# Design review: a minibinder against TsaE

A phenylalanine on a target loop, with hydrophobic binder side chains gathered around it, is the most distinctive residue of this site. The target is the tRNA threonylcarbamoyladenosine biosynthesis protein TsaE from Pseudogracilibacillus, and the binder is a helical minibinder of 92 residues. All structures and binding outcomes here come from computation, not experiment.

Target sequence: MVFQITTNNEDETKQLAFVLGKLLRRGDVLTLEGDLGAGKTTFTKGIAKGLGIKRNVTSPTFTILKQYEGTMPLYHIDAYRLEHSEEDIGFDEFIYGDGVTIIEWPMFIREYLPENIMKITIQFVEETKRTIKLELDMEREEQVQQAFEAMKEDE

Starting design: SRSLAAKQAELMKQLVEKIKNGELTKAEIKASIIEIIEEYLKLPGAMDSPPGQRLAEIVMFLKEPEAEEVTVKLYLDTSKHIRYLFQDLAAQ

A model of the two together, with the target as the first chain:
Amino acid sequence: MVFQITTNNEDETKQLAFVLGKLLRRGDVLTLEGDLGAGKTTFTKGIAKGLGIKRNVTSPTFTILKQYEGTMPLYHIDAYRLEHSEEDIGFDEFIYGDGVTIIEWPMFIREYLPENIMKITIQFVEETKRTIKLELDMEREEQVQQAFEAMKEDE
Amino acid sequence: SRSLAAKQAELMKQLVEKIKNGELTKAEIKASIIEIIEEYLKLPGAMDSPPGQRLAEIVMFLKEPEAEEVTVKLYLDTSKHIRYLFQDLAAQ
Repeated sequence: MVFQITTNNEDETKQLAFVLGKLLRRGDVLTLEGDLGAGKTTFTKGIAKGLGIKRNVTSPTFTILKQYEGTMPLYHIDAYRLEHSEEDIGFDEFIYGDGVTIIEWPMFIREYLPENIMKITIQFVEETKRTIKLELDMEREEQVQQAFEAMKEDE
Repeated sequence: SRSLAAKQAELMKQLVEKIKNGELTKAEIKASIIEIIEEYLKLPGAMDSPPGQRLAEIVMFLKEPEAEEVTVKLYLDTSKHIRYLFQDLAAQ
């Protein structure tokens, strides 16, 4: 199932990601795509906060993989370098492991991904507005929508 | 645009050799990478394909405070990756 939410600013994008982060389960695999500057780092920080991660979350562009500890492990992978790598980084260990995996540049490893993954796409609309497409299951899409709307009403 | 990509690939090859030989500081490596990539990014449509988008992402990271912690080894590995990106663009 696919649904789409427009966020008006960075804080709303973080709030949506925070709500999603609180609903994640061990073994969840998420792909994260979006234009440069669209808010991929903002979204990842929101997820990390929802998982109770206290450390600053930064891009894995140079390190390929970053690991964080929260209510469950968070594995943040940049797949661009993996396309031509002969190095075995234990990719299956993370994808089929005990935590949540977020994958940037997923097209370079798409054939190795399980069929039942979450897909998140962030698109620029204007200035601080973004369109965030969430391809989750129906139950989680409803839970995310309800929790996000509840947070906005409290503000 | 293909001819500029081929030129930038050659510049990155030269940069990689200088890094291997210990000829550059981390600050000089960073500045060289940014200069080489940004010259390409001036082209209309530079970011229409994944290699161009990746180049822009690298520059954006290098301008963050976290880039100060990048080791010479990571700069070397990343410079090889950048050379590959330009070679891919030159072949399109």

In the starting model, binder Ile58, Phe61, Leu62, Val70, Tyr75 and Thr78 surround that phenylalanine, target Phe62. The binder's third helix also reaches target Leu36, Lys40, Asp78 and Trp105, while its fifth lies against target Tyr80 and Arg81. Each candidate is built from the best design so far and compared with it.

## R54A and Y84F

R54A with Y84F is evaluated for its effect on binding, and the predicted call is strongly unfavorable. Binder Arg54, on the third helix, forms a salt bridge with target Asp78 and rests against Tyr80 and Trp105, while binder Tyr84, on the fifth, meets target His84. The candidate has no reliable pose. Losing arginine's charge and reach is the likelier cause, although the two replacements are not separated.

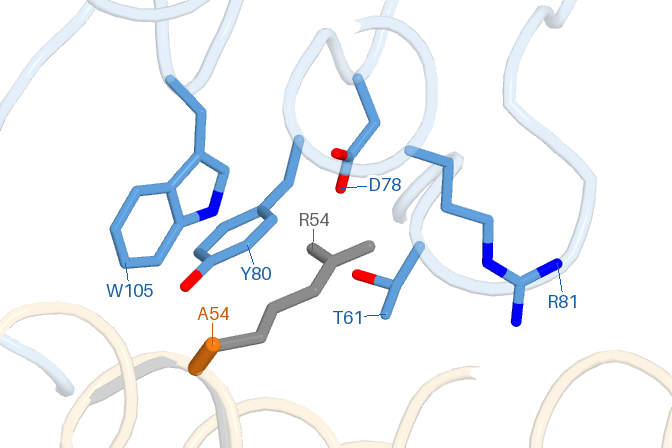
R54A overlaid on the earlier pose, with the old side chain gray, the new one orange, and target residues including Asp78, Tyr80 and Trp105 blue. These views use one predicted model apiece and draw its polar contacts as dashes; a bond that most other predictions lack is treated as absent in the text.

## I58N

Predicted binding after I58N is much weaker. Binder Ile58, on the third helix, lies against target Phe62, and with asparagine there the binder cannot be placed with confidence. A polar amide probably makes a poor partner for the ring, and asparagine is also less suited to a helix.

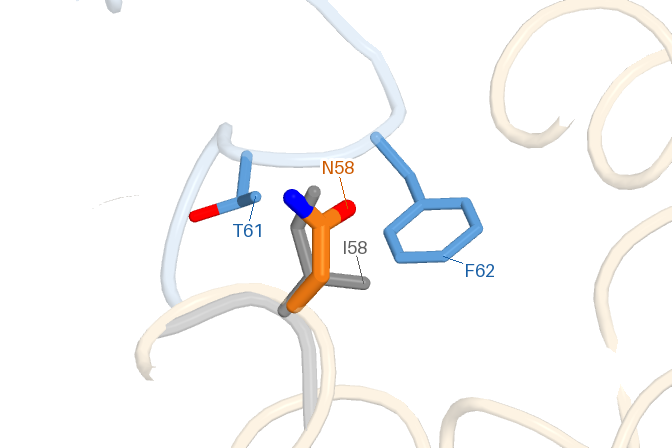
I58N overlaid on the earlier pose, beside target Thr61 and Phe62.

## E57K and Y84N

The E57K, Y84N candidate is modelled to engage the target far less strongly than the best design so far. Binder Glu57, on the third helix, pairs with target Lys40, hydrogen-bonds to Trp105 and touches Leu36. Lysine might seem to suit the nearby target acids Asp78 and Glu104, yet no dependable complex emerges. Repulsion from Lys40 is plausible, but removing the binder's Tyr84 ring may also count.

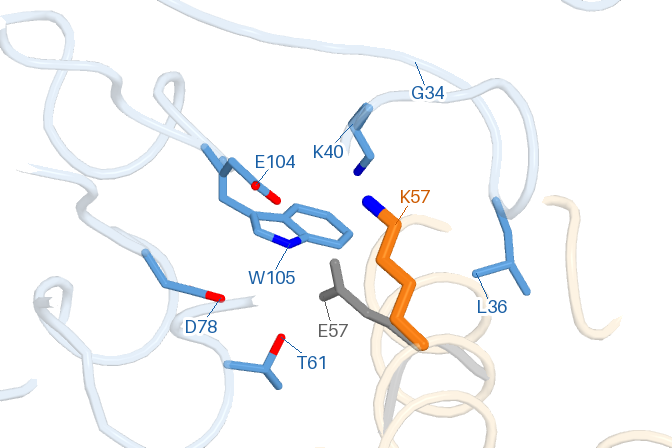
E57K superimposed on the earlier pose, among target Lys40, Asp78, Glu104 and Trp105.

## F61N and L85P

With F61N and L85P, affinity is estimated to be lower than that of the best design so far. Binder Phe61 contacts target Phe62, and binder Leu85 contacts target Tyr80; where their replacements sit is uncertain. Proline lacks a backbone amide hydrogen and may disturb the fifth helix, so this result says little about position 61 alone.

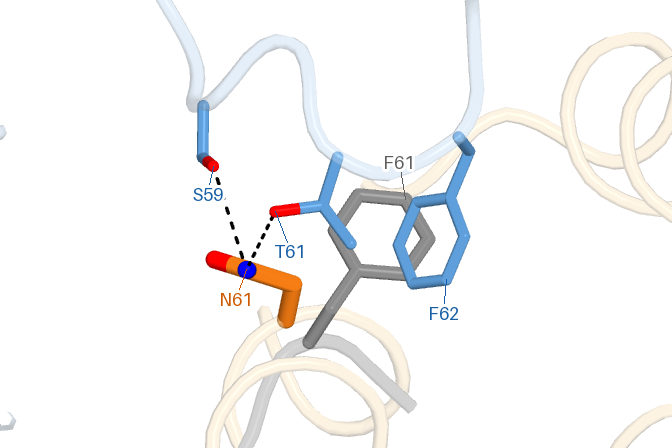
F61N beside target Ser59, Thr61 and Phe62.

## V70L and D77K

The computed verdict on V70L with D77K is strongly unfavorable. Binder Val70 reaches target Phe62 from a loop, whereas binder Asp77, on the fifth helix, only grazes target Arg81. The candidate yields no trustworthy pose. Lysine could be repelled by that arginine, or leucine could crowd the ring, and this pair cannot distinguish the two.

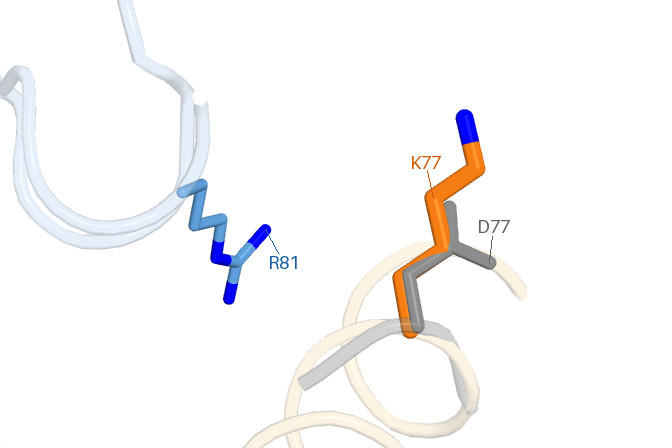
D77K laid onto the earlier pose, near target Arg81.

## L74I

Binding after L74I is predicted to be weaker. Binder Leu74, on the fifth helix, sits against target Thr63, and the isoleucine version has no well-defined placement. The two side chains are equal in size, which suggests that branching next to the backbone harms the fit or the helix.

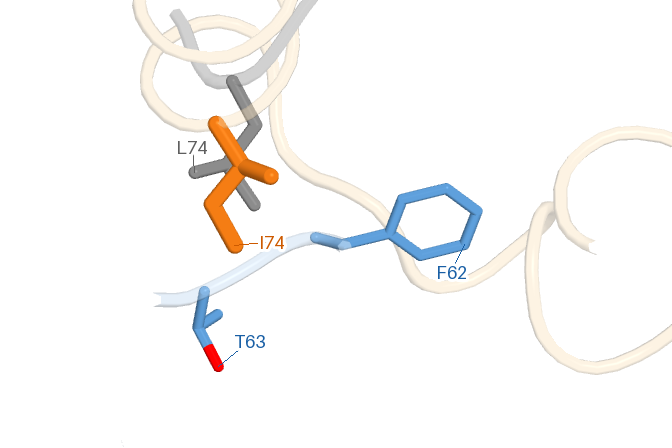
L74I next to target Phe62 and Thr63.

## R54I

The R54I candidate is expected to engage the target far less strongly than the best design so far. Isoleucine cannot reproduce the salt bridge to target Asp78, and no reliable pose remains. This replacement isolates binder Arg54 and suggests that hydrophobicity alone cannot stand in for a long, cationic side chain beside target Tyr80 and Trp105.

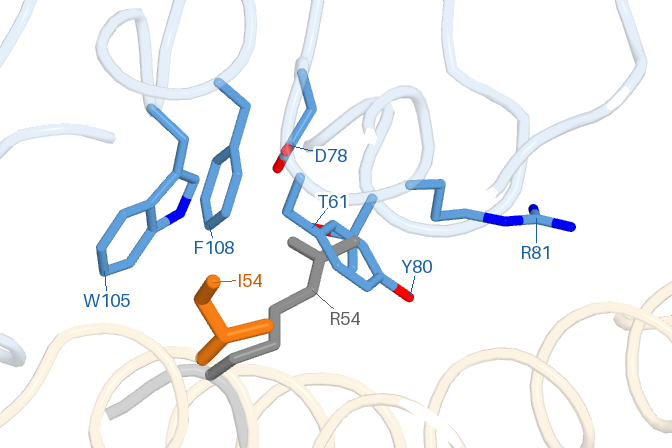
R54I among target Asp78, Tyr80, Arg81 and Trp105.

## I58P, E66K and Y84H

Estimated affinity with I58P, E66K and Y84H is far below that of the best design so far. The original binder residues meet target Phe62, Thr58 and His84, respectively, and the new contacts cannot be assigned. Proline within the third helix is the obvious suspect, though the other replacements may contribute.

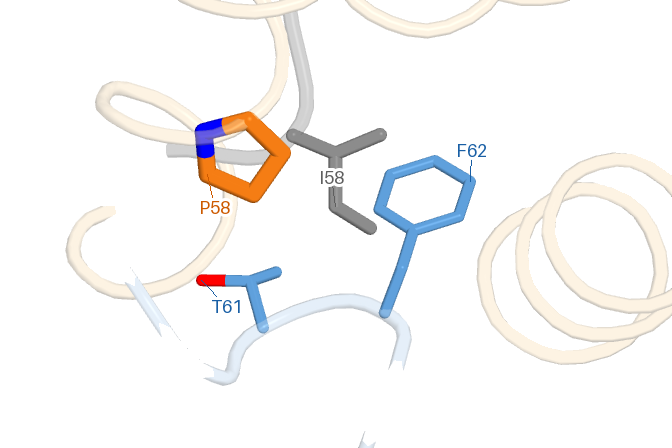
I58P superimposed on the earlier pose, with target Thr61 and Phe62.

## R54M, E57H and I58W

For R54M, E57H and I58W together, the predicted effect is strongly unfavorable. The third helix gives up the charges that pair with target Asp78 and Lys40, and takes on a bulky ring at a position facing target Phe62. No convincing pose results, and any of these changes could be responsible.

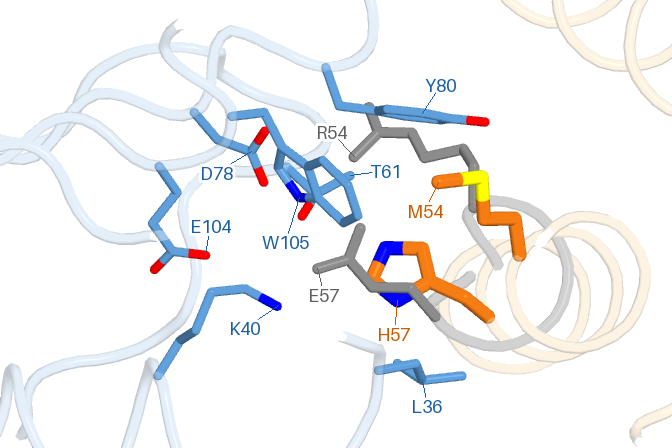
E57H and R54M with target Lys40, Asp78, Tyr80 and Trp105.

## R2N and P50L

Predicted binding after R2N and P50L is stronger. Binder position 2, on the first helix, makes no lasting target contact in either form. Binder Pro50 brushes target Tyr80 and Trp105, and leucine extends that light contact to Phe108. Added hydrophobic contact or a steadier third helix may explain the gain, but neither replacement is tested alone. Both are carried forward.

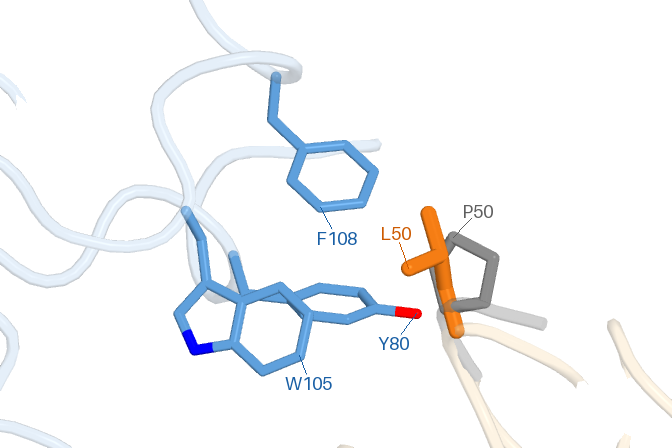
P50L near target Tyr80, Trp105 and Phe108.

## F61D

The F61D candidate is modelled to engage the target more strongly than the best design so far. Aspartate keeps this third-helix position against target Phe62 and adds hydrogen bonds to target Ser59 and Thr61. A carboxylate suits such a hydroxyl-rich loop, and the new bonds apparently outweigh the loss of binder Ile58's contact with Phe62. F61D is kept.

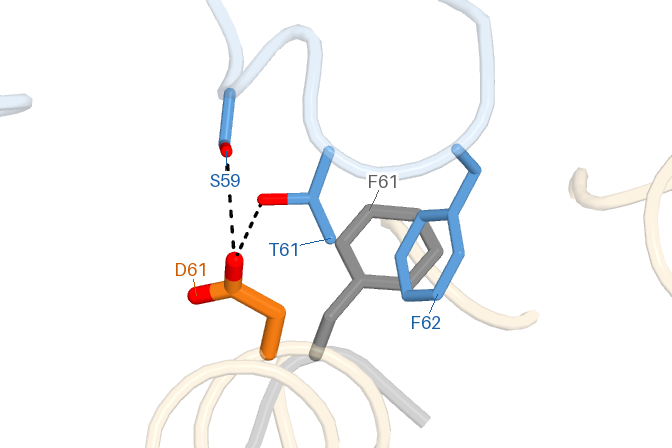
F61D beside target Ser59, Thr61 and Phe62.

## E57Q, M60Q and D61E

With E57Q, M60Q and D61E, affinity is estimated to be lower than that of the best design so far. Binder Gln57 loses the salt bridge to target Lys40 but hydrogen-bonds to Thr61 as well as Trp105. Binder Gln60 retains methionine's contact with target Leu36 but not Gly37, and binder Glu61 preserves the bonds to target Ser59 and Thr61. With so much retained, the contacts do not single out a cause.

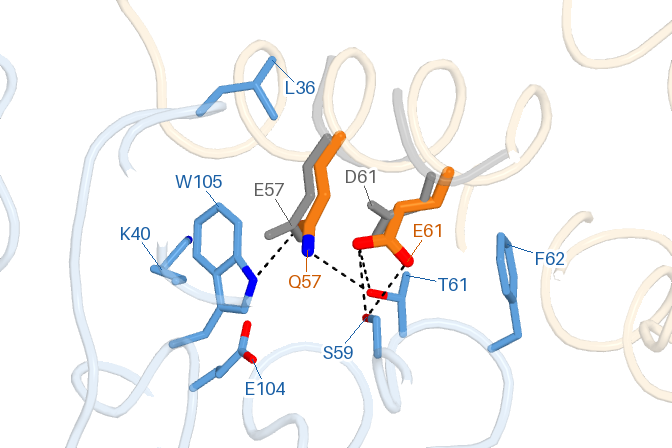
E57Q and D61E with target Lys40, Ser59, Thr61, Phe62 and Trp105.

## E57Q, V70L and Y84E

The computed call on E57Q, V70L and Y84E is favorable. Binder Gln57 keeps its hydrogen bond to target Trp105 and gives up Lys40 and Leu36, but no longer holds a negative charge near target Asp78 and Glu104. Binder Leu70 still meets target Phe62, binder Glu84 loses tyrosine's contact with target His84, and binder Arg54 is no longer close to target Arg81.

Less charge repulsion is a reasonable explanation, though no replacement is isolated. E57Q and V70L each appear in an earlier losing candidate, so the accompanying changes evidently matter. All three replacements are carried forward.

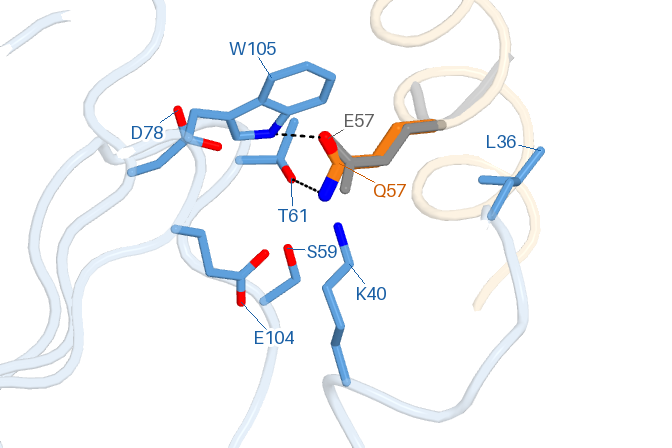
E57Q among target Lys40, Asp78, Glu104 and Trp105.

## L50F and Q57V

Binding after L50F and Q57V is predicted to be much weaker. Valine's side chain cannot make binder Gln57's hydrogen bond to target Trp105, and phenylalanine may be too bulky where binder Leu50 skims the target's aromatic rings. Without a reliable pose, both readings remain tentative.

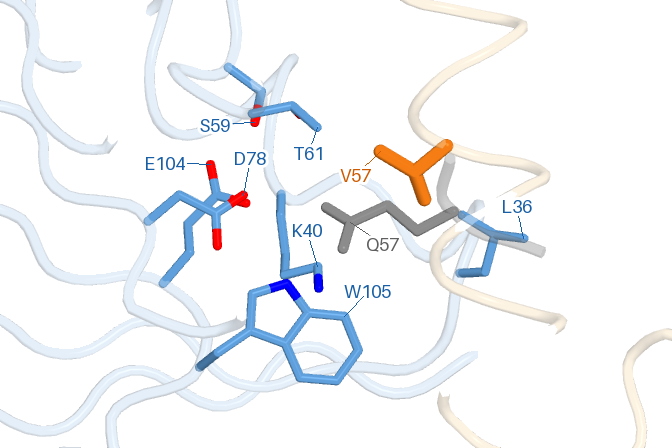
Q57V with target Leu36, Lys40, Thr61 and Trp105.

## A56L, E66Q and L74V

The A56L, E66Q, L74V candidate is expected to engage the target less strongly than the best design so far. Binder Leu56, on the third helix, makes fuller contact with target Leu36 than alanine does, but binder Met47 loses its own contact there. On the fourth helix, Gln66 stays against target Thr58 but lacks glutamate's hydrogen bond to target Asn56. Binder Val74 no longer grazes target Thr63. Together these losses may outweigh the added packing.

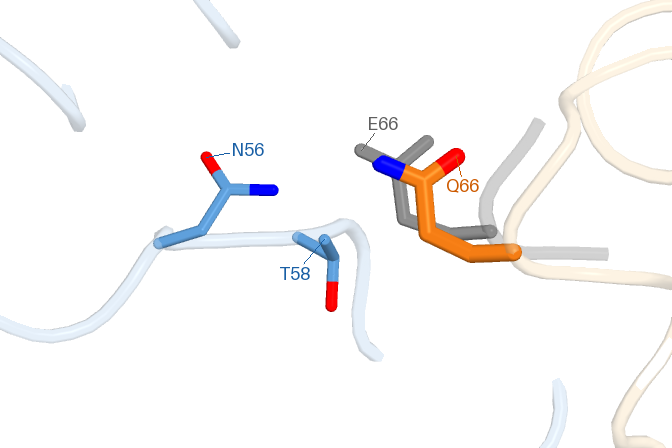
E66Q beside target Asn56 and Thr58.

## The design with R2N, P50L, E57Q, F61D, V70L and Y84E

The best design overall carries these six replacements. It has a confidently modelled interface and is predicted to bind far better than the starting design.

Final design: SNSLAAKQAELMKQLVEKIKNGELTKAEIKASIIEIIEEYLKLPGAMDSLPGQRLAQIVMDLKEPEAEELTVKLYLDTSKHIRELFQDLAAQ

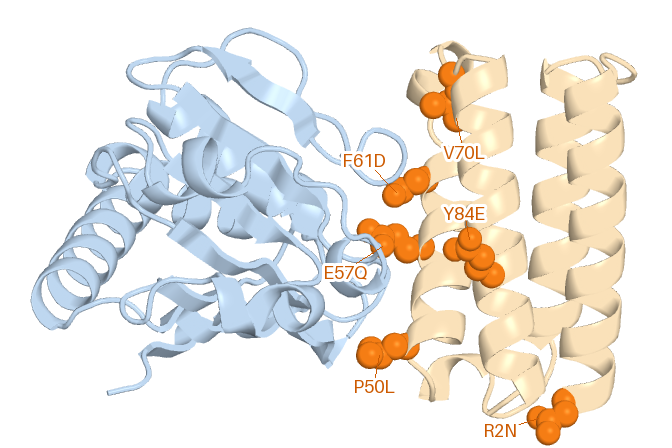
The final complex, with the target pale blue, the binder pale orange, and side chains that differ from the start as orange spheres.

## What this target wants from a binder

The predictions favor arginine at binder position 54, bridging to target Asp78 and lying against Tyr80 and Trp105; every candidate that replaces it fares much worse. They favor a side chain at 57 that hydrogen-bonds to Trp105, with glutamine in the best combination, and aspartate at 61 to engage target Ser59 and Thr61.

Around these polar contacts, the favored design covers target Phe62 with binder Leu62, Leu70 and Thr78, target Leu36 with binder Met47 and Met60, and target Tyr80 with binder His81 and Leu85. It also has leucine at binder positions 50 and 74, and glutamate at 66 to reach target Asn56. Contact from binder position 84 appears dispensable.

The predictions argue directly against isoleucine at binder positions 54 or 74 and asparagine at 58. Less certainly, because the evidence comes from combined replacements, they disfavor proline at 58 or 85, lysine at 77, and lysine, histidine or valine at 57.